The target is a probable 6-phosphogluconolactonase from flowering plants (Mesangiospermae).

Target sequence: MAFSGAKEDGREVKIYEYLDELSTDLAEYISELSEASVKERGVFAIALSGGSLISLIRKLCEAPYSKTVDWSKWYIFWVDERVVAKNHADSNYKLAKDGFLSKVPIVPSHVHSINDTVSAEKAAEDYEFVIRQLVRTRVISVSDVSDCPKFDLILLGMGPDGHIASLFPDHSILDEKDEWVTFVTDSPKPPPERITFTLPVINSASNVAVVVTGSSKAEAAHLAIDDVGPDVPSSPAKMVQPTKGKLIWYLDKAAASKLDCTKFSE

Starting nanobody, numbered sequentially along the chain: QVQLVETGGGLVQPGGSLKLSCAASGSISRIFGMGWYRQAPGKQRELVATMSSHVGPLSEDSVKGRFTISRDNAKNTVYLQMNSLKPEDTAVYYCNADRRRRGDEDYWGQGTQVTVSS

Predicted starting complex, target first:
């Protein structure tokens, strides 16, 4: 690990020279959260993103974690998803199944992907319905501040434009305060139809990890993490500020190349 | 206001079957989905099976393959067909009607006792 520090607001930032080190520390962190959650409340509710994130958690499928993690206690969700068939190349479920879920003994009925047979609007309604049932059975906790579902861990990537989940810059869904899950029909990148957790749900999680790699992300990471003044509009990534939860940024050196590390404490 | 009336509980031997019914009446347009929860003595309430108008059945692993939830939209009634019953299925079974809005209380039936005993 090349650097570890914190901002005054409690955001932790970890910068790695090599992706293998990042992947090792990320797997250790996720396994520790899983163990703590299972010990405390008997389950671990995690929401995944797509993209390079799935390859970065690959060490969970290897020893020692493949044998020490209690996979029967994991409940899997997606923070966002493309409204396409589950076997489509663009599906976040397909990516996770091929790269992660098929390699560990996850209970199939504990994997909660979207309804891929209906419109984006109905898929968002259905996903929220599933989440409400799992809140009632305490698979997913409830925030005592927001009354939103409180996931044990939300794993986020970030786009070069600063989007997280399918919450894009300048989209009105960034102002959503009531819905847990909403939909997009005009995504800037194909496919155009998405469902996404809203900021209230993301910010109600017990733990949020934002994992960002590559130099194409460096400007967006700077804008999301550094103090850039009141005239710069907040990006969706900057709006990730858990109200009572922990936030950790995991960056490789290239993604961190524009950060001002002199402003961190530790 | 929504009223939920459960029927079909009772005493049955292991391996037997029961069919539970829950009829909804009143302001039923506010209902997004309906389902069944159960509570055994000294245990927390757990989901058994649920469905909405456009979400297929969601069931707990312990009952998959043995219990089937279905709905008659014309009668606003949800059914739970319970086959291959085991002593650990003994519980009070509650009908639940899920509201679309968060923050509003769900509707619950009074419960019907299911006892699986030789």
């Amino acid at each position: 690990m090349a650097f570890s520090g914190a901002k005054e607001d409690g955001r932790e930032v970890k910068i790695y020279e090599y992706l293998d080190e990042l992947s090792t520390d990320l797997a250790e962190y996720i396994s520790e959260l899983s163990e703590a959650s299972v010990k405390e409340r008997g389950v671990f509710a995690i929401a995944l993103s797509g993209g390079s994130l799935i390859s970065l958690i690959r060490k969970l499928c290897e020893a020692p974690y493949s044998k020490t993690v209690d996979w029967s206690k994991w409940y899997i969700f997606w923070v966002d998803e493309r409204v396409v068939a589950k076997n489509h190349a663009d599906s976040n479920y397909k990516l996770a199944k091929d790269g992660f879920l098929s390699k560990v003994p996850i209970v199939p009925s504990h994997v909660h992907s979207i309804n891929d047979t209906v419109s984006a609007e109905k898929a968002a309604e259905d996903y929220e319905f599933v989440i409400r049932q799992l809140v009632r059975t305490r698979v997913i906790s409830v925030s005592d501040v927001s009354d939103c579902p409180k996931f044990d861990l939300i794993l986020l990537g970030m786009g070069p434009d600063g989007h997280i989940a399918s919450l894009f810059p300048d989209h009105s869904i960034l102002d959503e305060k009531d819905e847990w899950v909403t939909f997009v029909t005009d995504s800037p990148k194909p496919p155009p139809e998405r469902i996404t957790f809203t900021l209230p749900v993301i910010n109600s999680a017990s733990n949020v990890a934002v994992v960002v790699t590559g130099s194409s992300k460096a400007e967006a990471a700077h804008l999301a993490i550094d103090d850039v003044g009141p005239d710069v509009p907040s990006s969706p990534a900057k709006m990730v500020q858990p109200t009572k939860g922990k936030l950790i940024w995991y960056l490789d050196k290239a993604a961190a190349s524009k950060l001002d590390c002199t402003k961190f404490s530790e | 206001q929504v009223q939920l009336v459960e029927t079909g509980g009772g005493l049955v031997q292991p391996g037997g079957s029961l069919k539970l019914s829950c009829a909804a009446s009143g302001s039923i347009s506010r209902i997004f989905g309906m389902g069944w929860y159960r509570q055994a003595p000294g245990k927390q309430r757990e989901l058994v099976a649920t469905m909405s108008s456009h979400v297929g059945p969601l069931s707990e692993d312990s009952v998959k393959g043995r219990f089937t939830i279905s709905r008659d939209n014309a009668k606003n009634t949800v059914y739970l067909q319970m086959n291959s019953l085991k002593p650990e299925d003994t519980a009070v079974y509650y009908c639940n009607a899920d509201r679309r809005r968060r923050g509003d209380e769900d509707y619950w039936g009074q419960g019907t006792q299911v006892t699986v005993s030789s």

Every structure and outcome here is a computed view of the interface, not a laboratory measurement.

## T50D in CDR2

The binder's T50 rests against the target's F129 and Q133. Is T50D predicted to undermine what the starting design, our first reference, already does well?

Yes, severely: the model can no longer place the nanobody with confidence. A charged carboxylate is probably costly to bury beside a phenylalanine ring.

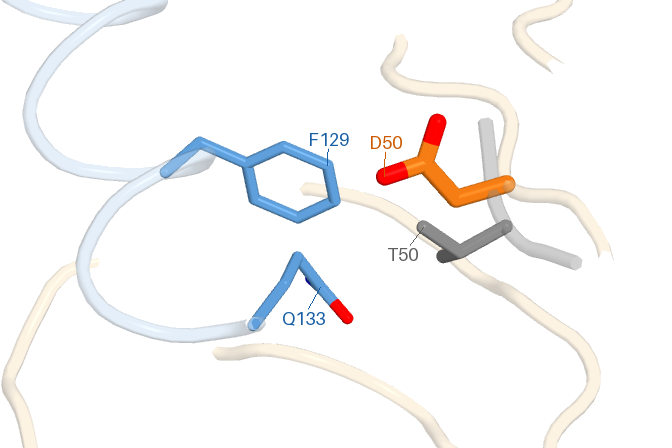
T50D near the target's F129 and Q133, with the old side chain in gray, the new one in orange and target residues in blue. Only one of the repeated predictions is pictured each time, with dashes for its possible hydrogen bonds; the discussion ignores those that don't recur across predictions.

## S53R in CDR2

The binder's S53 has no lasting contact with the target. Would S53R be a gain or a loss for predicted binding?

A gain, and this variant becomes the reference. R53 finds no consistent partner either, and the binder's D98 stops packing against the target's R136, so the contacts leave the improvement unexplained.

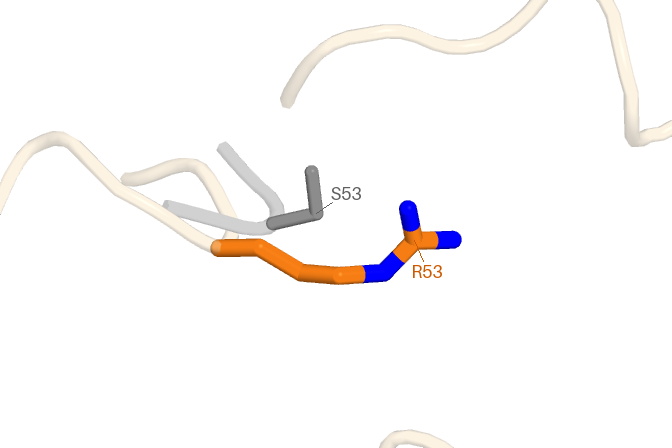
S53R, with no target residue close enough to be drawn.

## F32R in CDR1

The binder's F32 lies against the target's E125, D126 and F129. Which better describes F32R: a stronger predicted binder than the reference, or a weaker one?

A much weaker one, with no reliable binding mode. Arginine might seem a match for the nearby acids, but the site probably needs a broad, nonpolar surface against F129.

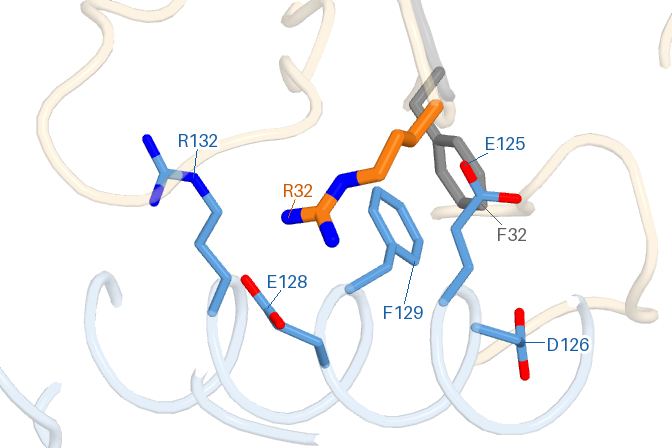
F32R beside the target's E125, D126, E128, F129 and R132.

## D98L in CDR3

The binder's D98 forms salt bridges with the target's R132 and R136, hydrogen bonds to Q133 and touches F129. We want a binder at least as good as the reference. Is D98L predicted to clear that bar?

No, it falls far short, and its placement becomes uncertain. Leucine cannot replace those polar interactions, which this version of the nanobody seems to depend on.

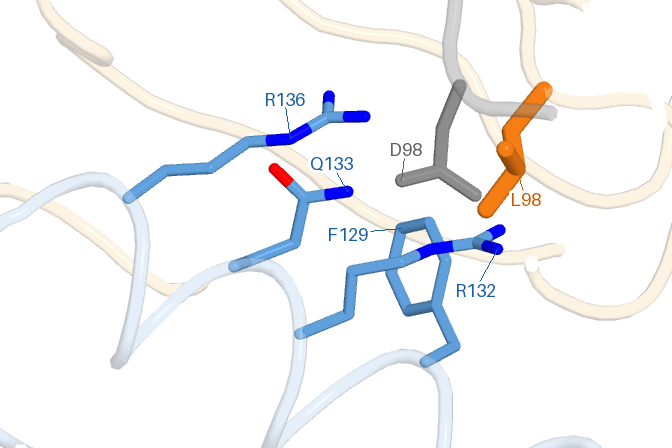
D98L among the target's F129, R132, Q133 and R136.

## F32I in CDR1

F32I puts a branched aliphatic group where the binder's ring meets the target's E125, D126 and F129. Does it weaken the reference's predicted hold?

Yes, it does. I32 still touches F129 but loses both acids, and a new hydrogen bond from the binder's N96 to the target's R136 does not compensate. Being hydrophobic appears to be only part of the job here, with the ring's reach also mattering.

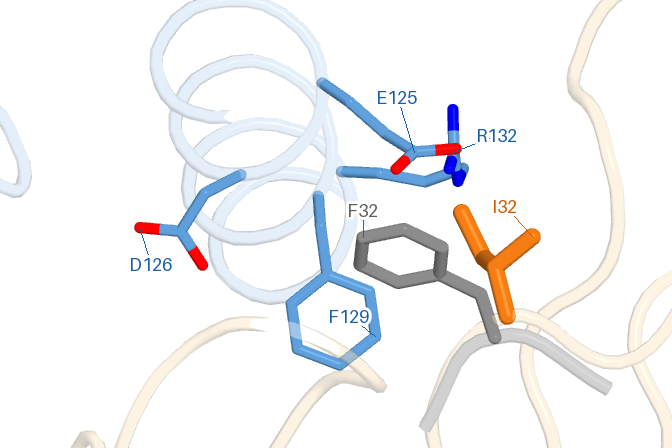
I32 replacing F32 near the target's E125, D126, F129 and R132.

## G56V in CDR2

The binder's G56 has no side chain and no persistent target contact. Should we expect G56V to help binding or hurt it?

It helps greatly in the prediction, and the reference is now S53R/G56V. V56 packs against the target's N115 and D126, while its neighbor V55 lets go of D126. The binder's H54, L58 and K64 also pick up contacts with the target's E125, L134 and S109, respectively. Valine probably fills empty space and may steady the loop too.

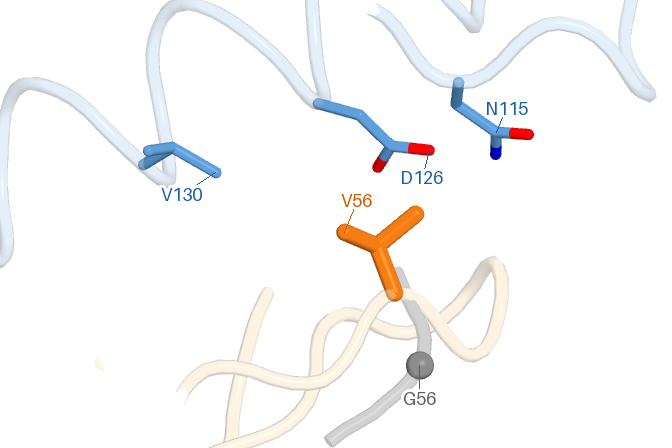
G56V next to the target's N115, D126 and V130.

## G33V/N96W/R100H in CDR1 and CDR3

The binder's G33 only grazes the target's F129, as N96 does R136. The binder's R100 touches E125, forms a salt bridge with E179 and hydrogen bonds to R132 through the backbone. Is G33V/N96W/R100H modelled as a stronger binder or a weaker one?

Far weaker, with no convincing fit to the target. Added bulk at 33 or 96 and the lost charge at 100 are all plausible causes, and this variant cannot separate them.

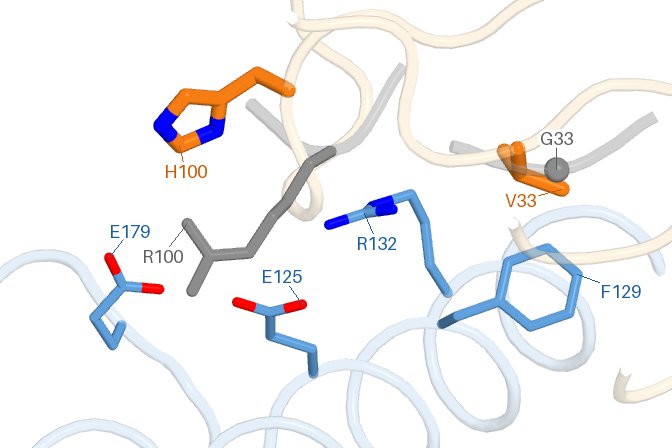
The R100H and G33V substitutions, with the target's E125, F129, R132 and E179.

## G33L/D98T/R100F in CDR1 and CDR3

These substitutions replace the binder's G33, at the edge of the target's F129, along with D98 and R100, which pair with the target's R132/R136 and E179. Does G33L/D98T/R100F at least match the reference in predicted binding?

No, it misses by a wide margin, and the model settles on no clear arrangement. Removing both charges while crowding F129 may be too much, though no single substitution can be blamed.

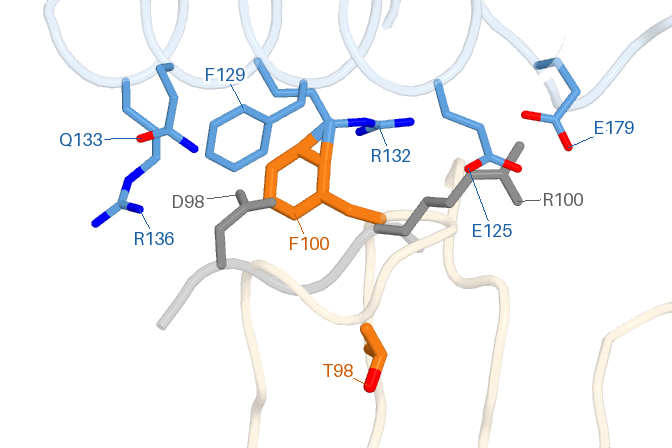
The R100F and D98T substitutions, with the target's E125, F129, R132, Q133, R136 and E179.

## H54Y in CDR2

The binder's H54 sits against the target's K122, E125 and D126, and hydrogen bonds to D126. Is H54Y expected to erode what the reference does well?

Yes, it is a step back. Y54 keeps its packing on K122 and D126 but hydrogen bonds to E125 instead. In this setting, the longer side chain may trade a well-placed bond for a less useful one.

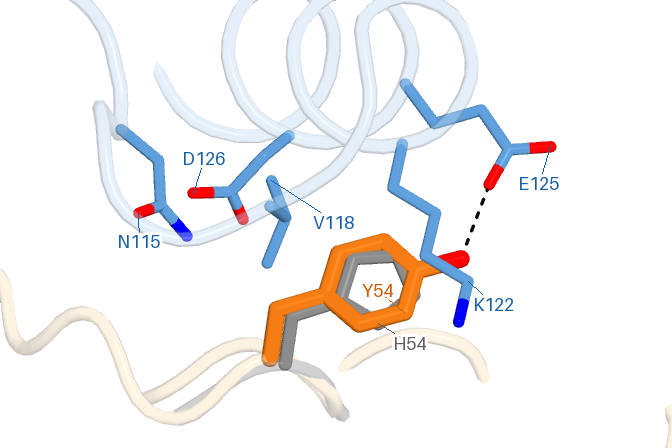
H54Y with the target's N115, V118, K122, E125 and D126.

## R102L in CDR3

The binder's R102 leans on the target's W180. Would R102L be a predicted gain or loss?

A large loss, leaving the docking in doubt. Arginine can lay its flat, charged end against a tryptophan ring, and leucine may lack the reach or charge to stand in, although that contact alone hardly explains such a drop.

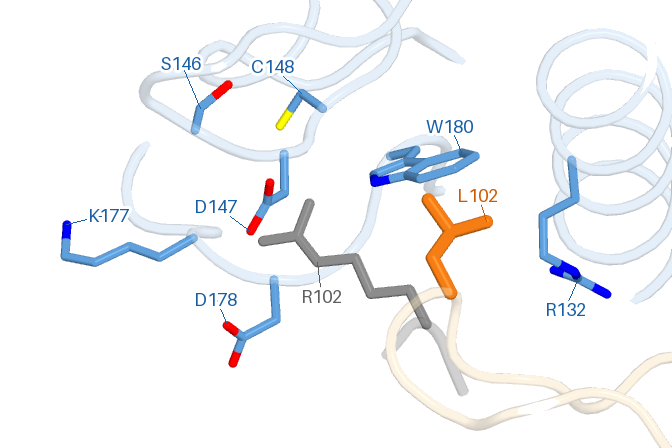
R102L laid onto the reference's pose, near target residues including R132, D178 and W180.

## S52Q in CDR2

The binder's S52 hydrogen bonds to the target's D126 and touches F129. Does S52Q come out stronger or weaker in the model?

Much weaker, and no dependable complex emerges. Glutamine can also form hydrogen bonds, but it is probably too large for the space serine occupies.

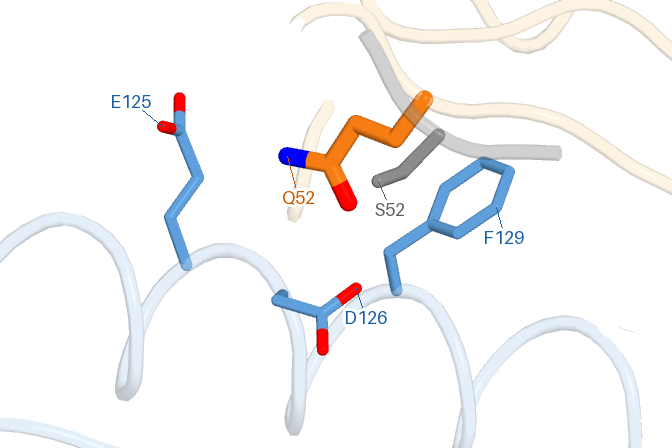
S52Q beside the target's E125, D126 and F129.

## D98L with V56 in place

The binder's D98 still engages the target's F129, R132, Q133 and R136, but the reference now carries G56V. Does D98L meet the bar for predicted binding on this background?

Yes, and it surpasses it, making S53R/G56V/D98L the reference. L98 packs against F129 and R132, and the binder's R102 gains a salt bridge with the target's E128 and a contact with R132. The binder's Y37 and D61 lose their hydrogen bonds to the target's Q133 and S109, and R100 leaves E125.

Only V56 distinguishes this variant from the earlier D98L. A firmer CDR2 anchor may let the nanobody afford to exchange salt bridges for hydrophobic packing.

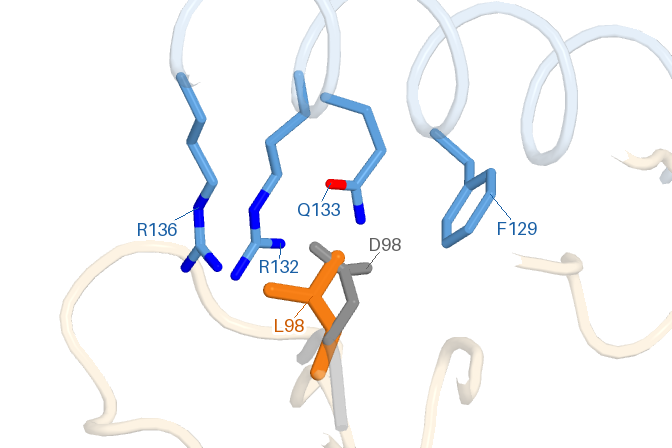
D98L on the V56 background, with the target's F129, R132, Q133 and R136.

## S52T in CDR2

S52T adds a methyl group to the binder's serine that meets the target's D126 and F129. Is it predicted to compromise the reference?

Yes, badly. T52 keeps the hydrogen bond to D126 and packs on both residues, while the binder's Y37 and D61 regain their bonds to the target's Q133 and S109. Those contacts do not account for the drop, but together with S52Q the result suggests there is little room beyond a serine.

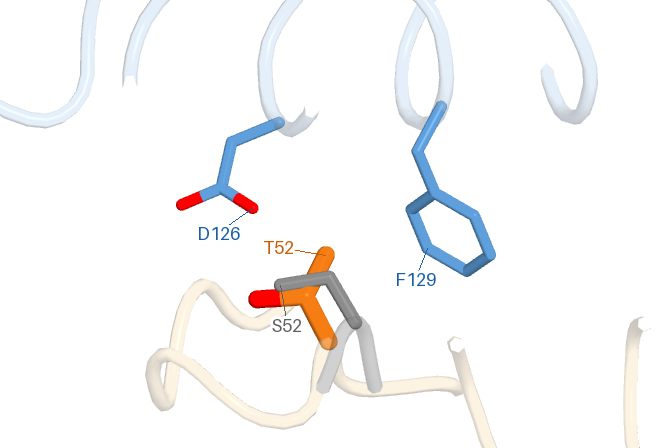
S52T against the target's D126 and F129.

## D106Y in CDR3

The binder's D106 forms a salt bridge with the target's R136. Is D106Y likely to improve modelled binding or reduce it?

It reduces it sharply, and the nanobody's position becomes unclear. With D98 already replaced, D106 is probably an important remaining counter-charge for R136.

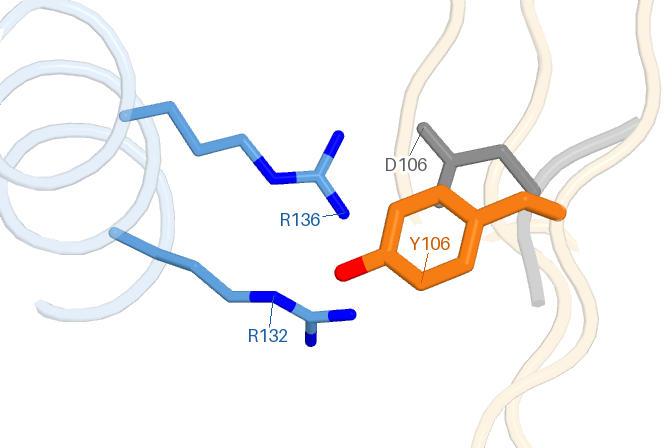
D106Y laid onto the reference's pose, near the target's R132 and R136.

## H54D in CDR2

The binder's H54 still contacts the target's K122, E125 and D126. Is H54D a stronger or a weaker predicted binder than the reference?

A weaker one. D54 still touches D126, but loses the hydrogen bond and brings its negative charge close to both E125 and D126. Repulsion is the likely cost.

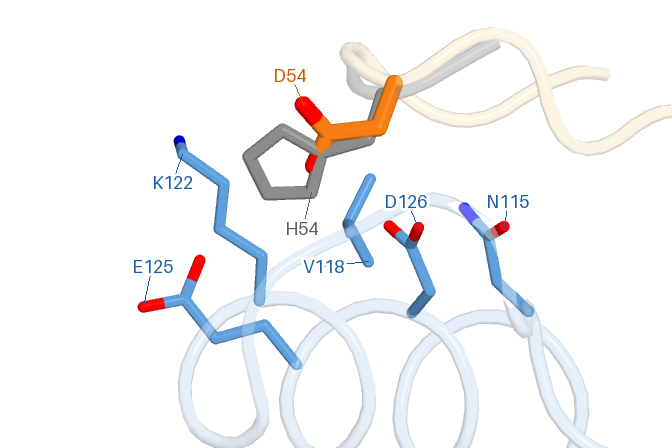
H54D with the target's N115, V118, K122, E125 and D126.

## I31F/H54Y/D104Y across the CDRs

Neither I31 nor D104 of the binder holds a regular target contact, while H54 packs on the target's K122, E125 and D126 and hydrogen bonds to D126. Is I31F/H54Y/D104Y predicted to bind at least as well as the reference?

Yes, and better still, so it becomes the reference. F31 stays out of steady contact. Y54 retains the histidine's packing and makes backbone hydrogen bonds with the target's N115 and D126. Y104 hydrogen bonds to the target's E128 and R132 and packs against R132, which loses its contacts with the binder's L98, R99 and R100. The binder's Y37 now bonds to the target's Q133 and R136.

Y104 is a tempting explanation, especially as H54Y alone hurt an earlier reference, but no variant isolates its contribution.

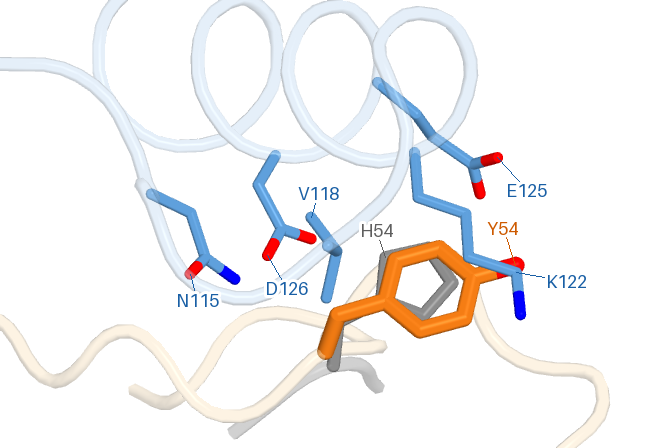
H54Y within the combined variant, with the target's N115, V118, K122, E125 and D126.

## What this target wants

The best design carries I31F/S53R/H54Y/G56V/D98L/D104Y. It has a confidently modelled interface and is predicted to bind far better than the start.

Final sequence: QVQLVETGGGLVQPGGSLKLSCAASGSISRFFGMGWYRQAPGKQRELVATMSRYVVPLSEDSVKGRFTISRDNAKNTVYLQMNSLKPEDTAVYYCNALRRRRGYEDYWGQGTQVTVSS

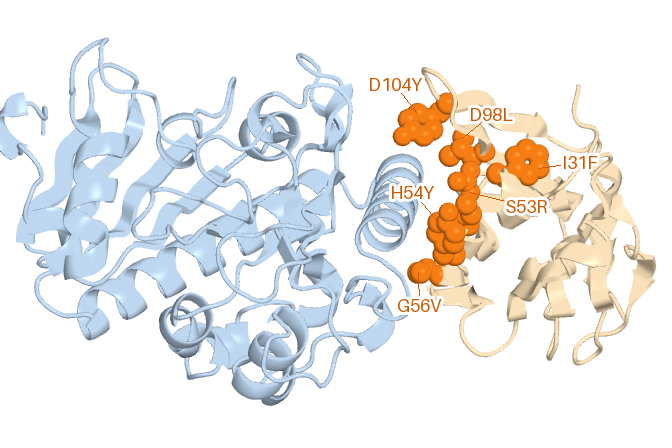
The final complex, with the target in pale blue, the binder in pale orange and the substituted side chains as orange spheres.

The predictions favor a snug, uncharged surface around the target's helical F129: on the binder, an aromatic ring at 32, threonine at 50, serine at 52 and leucine at 98. That leucine helps only once valine at 56 is packed against the target's N115 and D126.

Around this core, they favor complementary charges and hydrogen bonds. In the final model, the binder's D106 and Y37 hold the target's R136, Y104 engages E128 and R132, R100 pairs with E179, and R53 now reaches E125. Position 54 suits a ring against the target's K122, E125 and D126, with tyrosine coming out ahead only alongside other substitutions.

The predictions argue against charges at the binder's 32 or 50, an acid at 54, enlarging S52, and giving up D106 or R102, even though R102 has no clear contact in the final model. They also favor retesting a substitution after the interface changes, because its effect can reverse.